Target, a zinc-finger domain-containing protein from Myxococcia (possibly a single domain of it): MMRLRDEQVRSLLNASRETRDVEIDCDDFLSLMAEYAEVRAEGRAVPEGLEKACAHERLCASCREELAALVEIVSGARR

Starting antibody Fv: VH: EVQLVQSGAEVKKPGASVKVSCKASGFTFAGGKTHWVRQRPGQGLEWIGWIHLKDGSTMFDPKFQGKARITVDASISTAYLELSRLRSDDTAVYYCSRANLKYWGQGTLVTVSS VL: AVVMTQTPLSLPVTLGQPASISCKSSQSLLNSNGLTFLNWFQQRPGQSPKRLIYLVSNRSSGVPDRFSGSGSGTDFTLKISRVEAEDLGVYYCWQKLKRRGTFGQGTKLEIK

The site is largely helical and rich in acidic residues, including Asp27, Asp28, Glu35, Glu38 and Glu66, with nonpolar surface at Leu32 and Ala34. Binder residues are labelled HC (heavy chain) or LC (light chain), and unlabelled residues belong to the target. Numbering runs sequentially along each chain rather than by an antibody scheme. All complexes are computational models, and every binding outcome is a prediction drawn from them, not a measurement.

## Mutant 1: HC G31A and HC A99H

HC Gly31, in CDR-H1, hydrogen-bonds to Glu66 through its backbone, while HC Ala99, in CDR-H3, only grazes Ala34. The double mutant outperforms the starting design in silico and becomes the current lead. HC Ala31 packs against Glu66, and HC His99 reaches Ala34 and Leu70. The larger side chains may fill spare room, but their contributions cannot be separated.

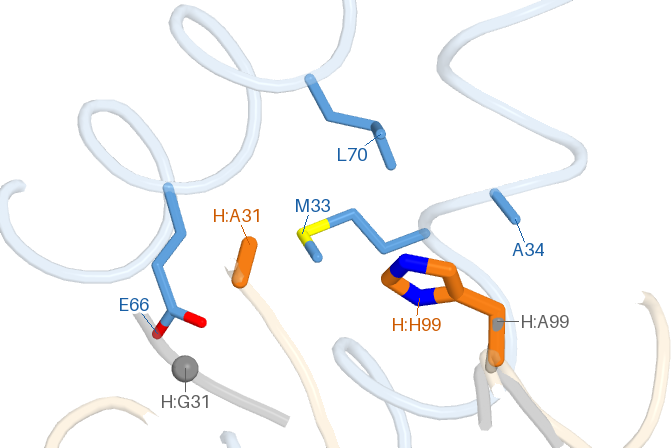
HC G31A and HC A99H with Met33, Ala34, Glu66 and Leu70, showing old side chains in gray, new ones in orange and target residues in blue. Dashes in these pictures mark polar contacts in a single prediction; the discussion ignores those that don't recur across predictions.

## Mutant 2: HC F27Y and LC N33D

HC Phe27 rests on Ile73. LC Asn33, in CDR-L1, packs against Ile24 and Asp28 and hydrogen-bonds to Asp25, Asp28 and, through its backbone, Lys52. The pair underperforms the current lead by a wide margin in silico. HC Tyr27 adds a hydrogen bond to Glu66, while LC Asp33 leaves the two aspartates for Val22, Glu23 and the Ile24 backbone. Charge repulsion is a plausible cause, although neither mutation is tested alone.

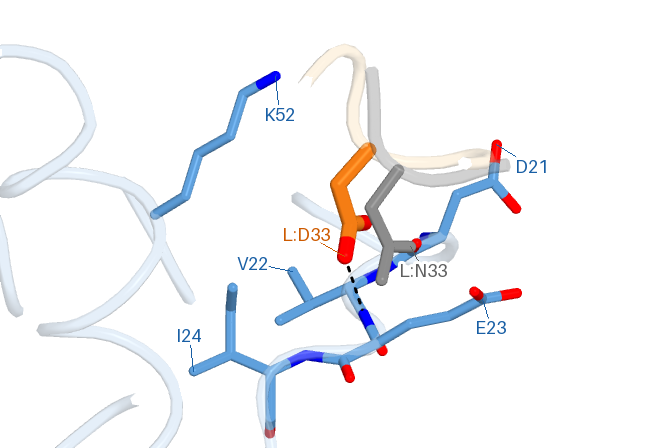
LC N33D with Asp21, Val22, Glu23, Ile24 and Lys52, with the old binder overlaid on the new pose.

## Mutant 3: HC N100Y

HC Asn100, in CDR-H3, lies against Ser31 and hydrogen-bonds to its backbone. In silico, the tyrosine mutant outperforms the current lead and replaces it. HC Tyr100 retains the packing without the hydrogen bond, and nearby HC Lys102 and HC Tyr103 settle onto Ala34. The ring may seat the loop better against the helix.

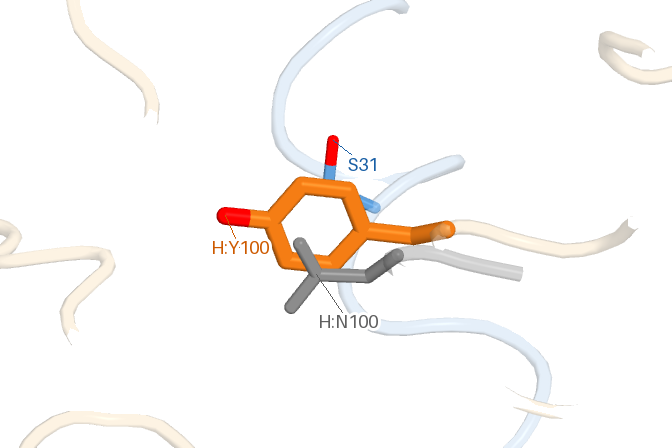
HC N100Y beside Ser31.

## Mutant 4: HC Y103Q and LC L55N

HC Tyr103 contacts Ala34, and LC Leu55, in CDR-L2, covers Leu32 and Gly49. The mutant performs on a par with the current lead, which is retained. HC Gln103 makes no persistent contact, LC Asn55 only brushes Leu32, and the pose shifts. New CDR-H1 and CDR-H2 contacts with Leu70, Glu66 and Leu30 may offset the losses.

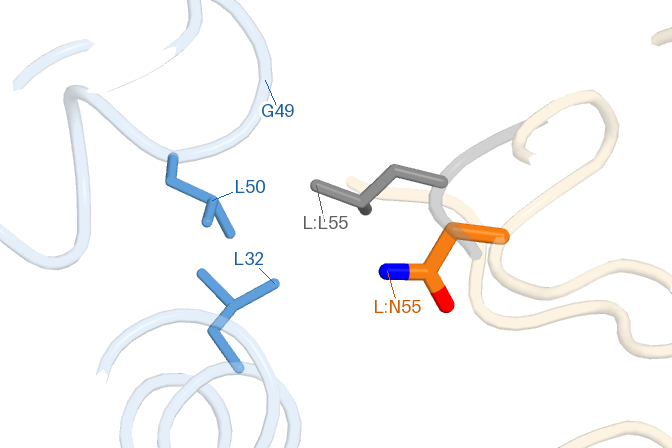
LC L55N with Leu32, Gly49 and Leu50.

## Mutant 5: LC F37R

LC Phe37, in CDR-L1, lies across Asp28, Ser31 and Leu32. With arginine here, the design greatly underperforms the current lead in silico. LC Arg37 forms a salt bridge with Asp28 but gives up the ring's packing, and CDR-L2 loses contact with Glu48 and Gly49. An ion pair seems a poor substitute for a flat nonpolar face.

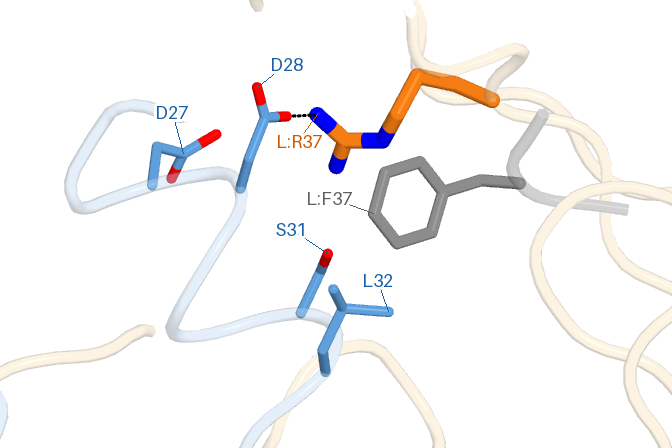
LC F37R with Asp27, Asp28, Ser31 and Leu32.

## Mutant 6: HC K102L

HC Lys102 packs against Ala34 and Glu35 and forms salt bridges with Glu35 and Glu38. The mutant underperforms sharply in silico. HC Leu102 keeps only the Ala34 contact, suggesting that the positive charge facing the glutamates is what matters most.

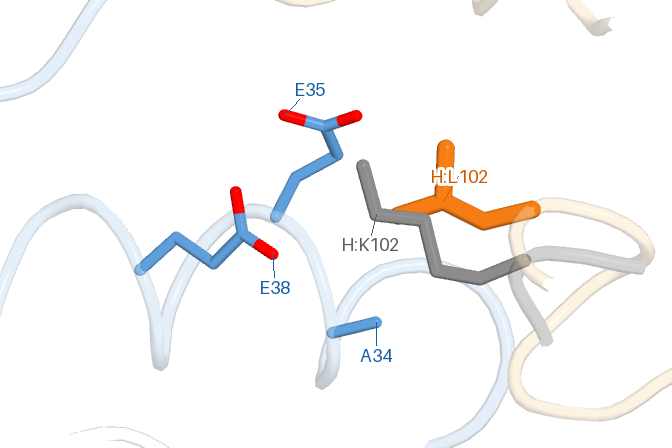
HC K102L with Ala34, Glu35 and Glu38.

## Mutant 7: LC F37W

Tryptophan replaces LC Phe37 over Asp28, Ser31 and Leu32. This mutant underperforms the current lead in silico. LC Trp37 touches the same residues, but LC Asn31 and LC Leu35 lose Asp28, and LC Asn33 loses its packing on Ile24. The bulkier ring probably displaces its CDR-L1 neighbours.

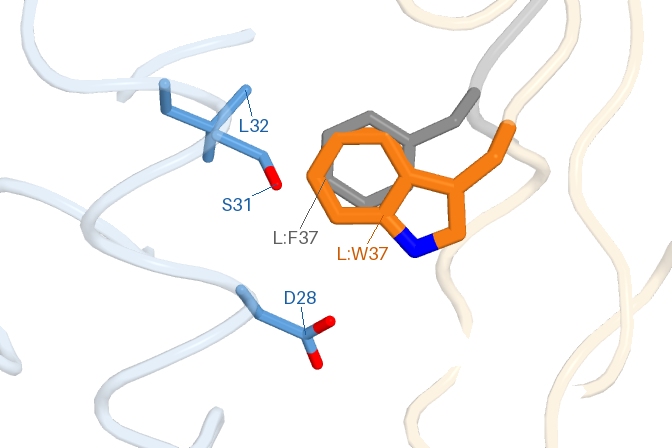
LC F37W with Asp28, Ser31 and Leu32.

## Mutant 8: LC S61P

LC Ser61, in CDR-L2, rests against Glu38 and hydrogen-bonds to Glu42. In silico, proline underperforms serine. LC Pro61 only skims Glu35 and Glu38, and LC Ser60 loses its hydrogen bond to Glu35. Proline cannot donate hydrogen bonds and constrains the backbone, either of which could explain the decline.

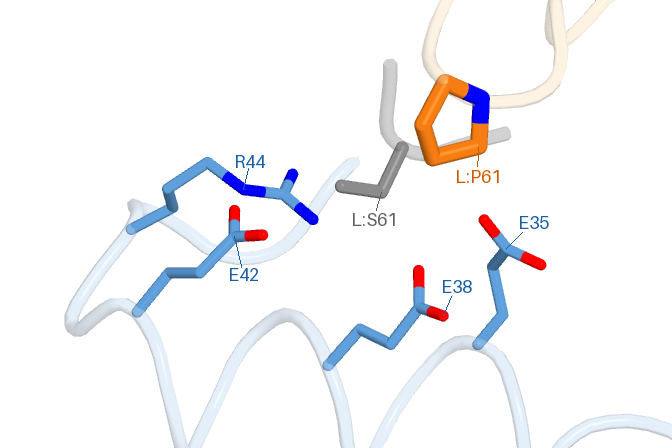
LC S61P with Glu35, Glu38, Glu42 and Arg44.

## Mutant 9: HC Y103I

HC Tyr103, which touches Ala34, becomes isoleucine. The mutant is comparable to the current lead and is not adopted. HC Ile103 has no lasting contact with the target. Together with mutant 4, this suggests that the tyrosine contributes little.

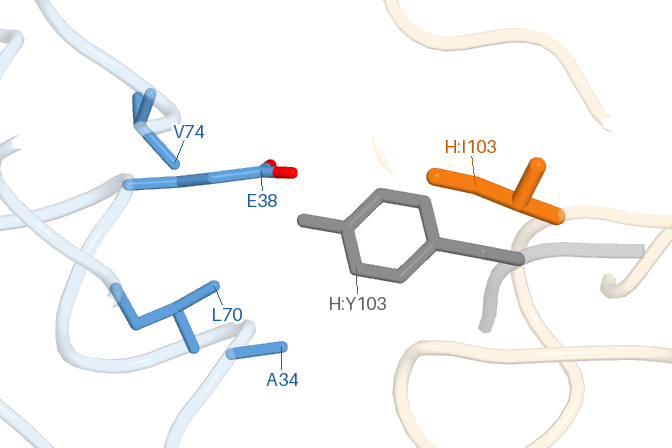
HC Y103I with Ala34, Glu38, Leu70 and Val74.

## Mutant 10: LC S60V

LC Ser60, in CDR-L2, hydrogen-bonds to Glu35. The valine mutant outperforms the current lead in silico and is carried forward. LC Val60 packs against Glu35, while LC Ser61 gains a hydrogen bond to Arg44. Because HC Lys102 already pairs with the Glu35 carboxylate, covering the side chain may be worth more than another polar partner.

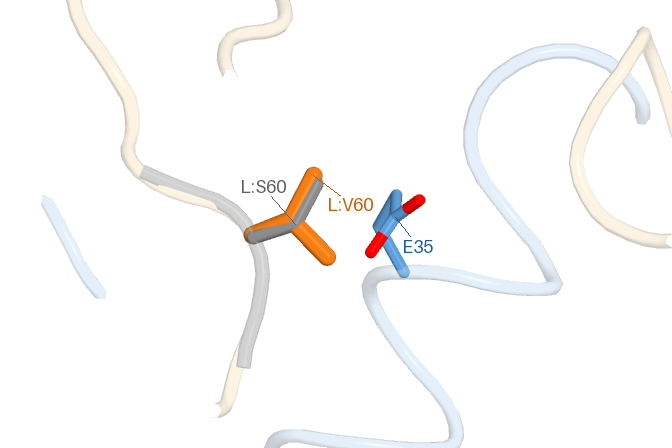
LC S60V beside Glu35.

## Mutant 11: HC K102G

In the current lead, HC Lys102 lies along Ala34, Glu35 and Glu38, with a salt bridge to Glu35. Removing the side chain makes the design underperform markedly in silico. HC Gly102 holds no stable contact, and LC Ser61 loses Glu42 and Arg44. As with leucine, the missing charge is the likely cause.

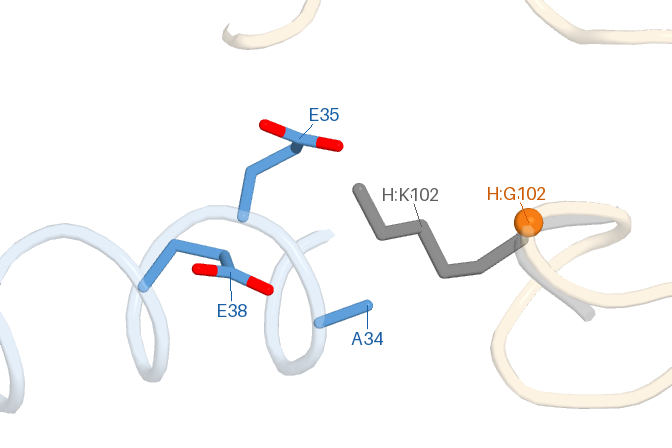
HC K102G with Ala34, Glu35 and Glu38.

## Mutant 12: LC L55K

Lysine takes the place of LC Leu55 against Leu32 and Gly49. The mutant substantially underperforms the current lead in silico. LC Lys55 keeps this packing but finds no salt bridge, and LC Ser61 loses its hydrogen bonds to Glu42 and Arg44. A long, charged side chain probably fits this nonpolar patch poorly.

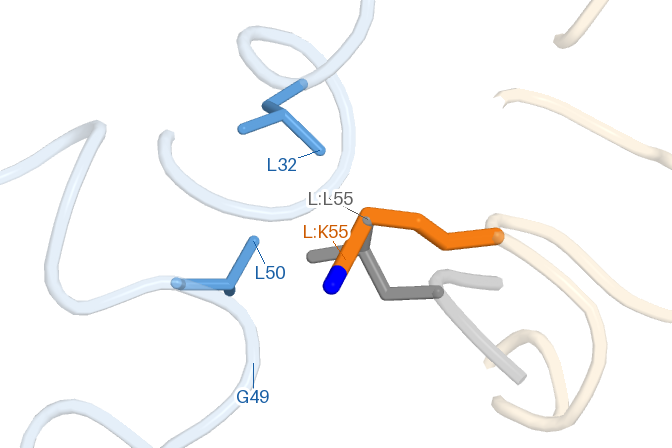
LC L55K with Leu32, Gly49 and Leu50.

## Mutant 13: LC L55M

LC Leu55, still against Leu32 and Gly49, becomes methionine. This mutant underperforms in silico, though less severely than the lysine mutant. LC Met55 touches the same residues, so its own contacts do not explain the result. Since the shorter asparagine is tolerated in mutant 4, albeit with a second mutation and a shifted pose, length or flexibility may be the problem.

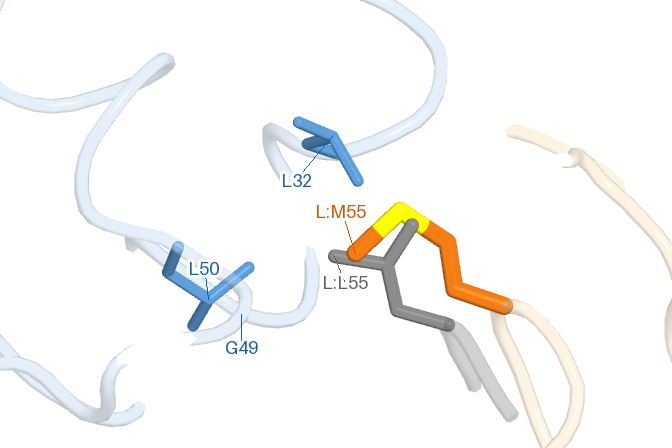
LC L55M with Leu32, Gly49 and Leu50.

## Mutant 14: LC N31Y and LC R99K

LC Asn31 hydrogen-bonds to Asp28, and LC Arg99, in CDR-L3, leans on Asp27. Together, the mutations underperform the current lead heavily in silico. LC Tyr31 scarcely reaches Asp28, and LC Lys99 makes no consistent contact. Either loss could loosen the hold on this aspartate pair.

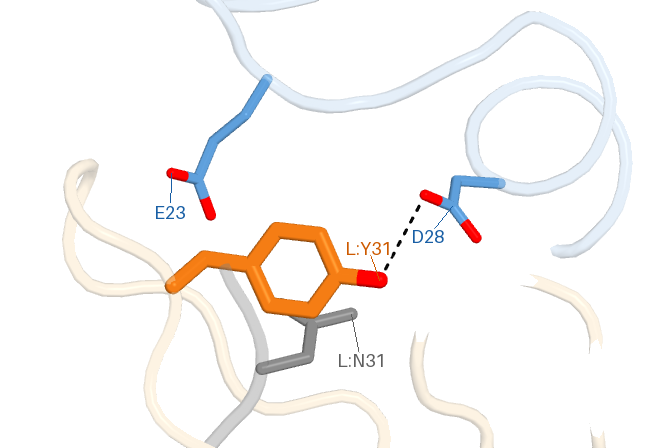
LC N31Y with Glu23 and Asp28.

## Mutant 15: HC A31S and LC L55R

HC Ala31 hydrogen-bonds to Glu66 through its backbone, and LC Leu55 sits on Leu32 and Gly49. In silico, the double mutant underperforms the current lead by far. It cannot be placed reliably on the target, so no new contacts can be assigned. Trouble from LC Arg55 would be consistent with the lysine result, but HC Ser31 may also contribute.

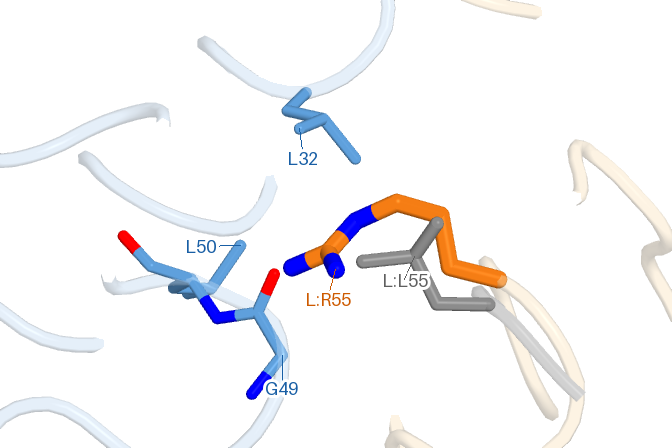
LC L55R with Leu32, Gly49 and Leu50, with the mutant overlaid on the earlier design's pose.

## Final design and target preferences

The best design is mutant 10, which carries HC G31A, HC A99H, HC N100Y and LC S60V. It far outperforms the starting design in silico, and its interface is modelled with confidence.

Final sequence: VH: EVQLVQSGAEVKKPGASVKVSCKASGFTFAAGKTHWVRQRPGQGLEWIGWIHLKDGSTMFDPKFQGKARITVDASISTAYLELSRLRSDDTAVYYCSRHYLKYWGQGTLVTVSS VL: AVVMTQTPLSLPVTLGQPASISCKSSQSLLNSNGLTFLNWFQQRPGQSPKRLIYLVSNRVSGVPDRFSGSGSGTDFTLKISRVEAEDLGVYYCWQKLKRRGTFGQGTKLEIK

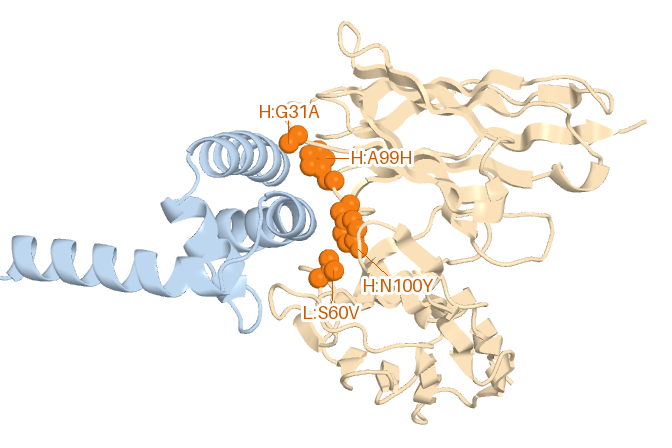
The whole final complex, with the target in pale blue, the binder in pale orange and side chains that differ from the start as orange spheres.

The predictions favor positive charge where it meets the target's carboxylates, most clearly HC Lys102 at Glu35. HC Lys33, LC Lys96 and LC Arg51 also form salt bridges, with Asp27, Asp27/Asp28 and Glu35 respectively, but are not varied. Around Asp28, the favored designs keep neutral hydrogen-bond donors at LC 31 and LC 33, and near Glu42 and Arg44 they keep LC Ser61.

Between these polar contacts, the models favor close-fitting packing: LC Phe37 and LC Leu55 over Leu32, HC Tyr100 on Ser31 and LC Val60 on Glu35. HC Ala31 and HC His99 are supported only as a pair, and HC 103 appears permissive.

The predictions disfavor uncharged replacements at HC 102, arginine or a larger ring at LC 37, long side chains at LC 55, proline at LC 61 and, less certainly, an acid at LC 33. Although the site is acidic, adding positive charge over Leu32 is predicted to weaken binding.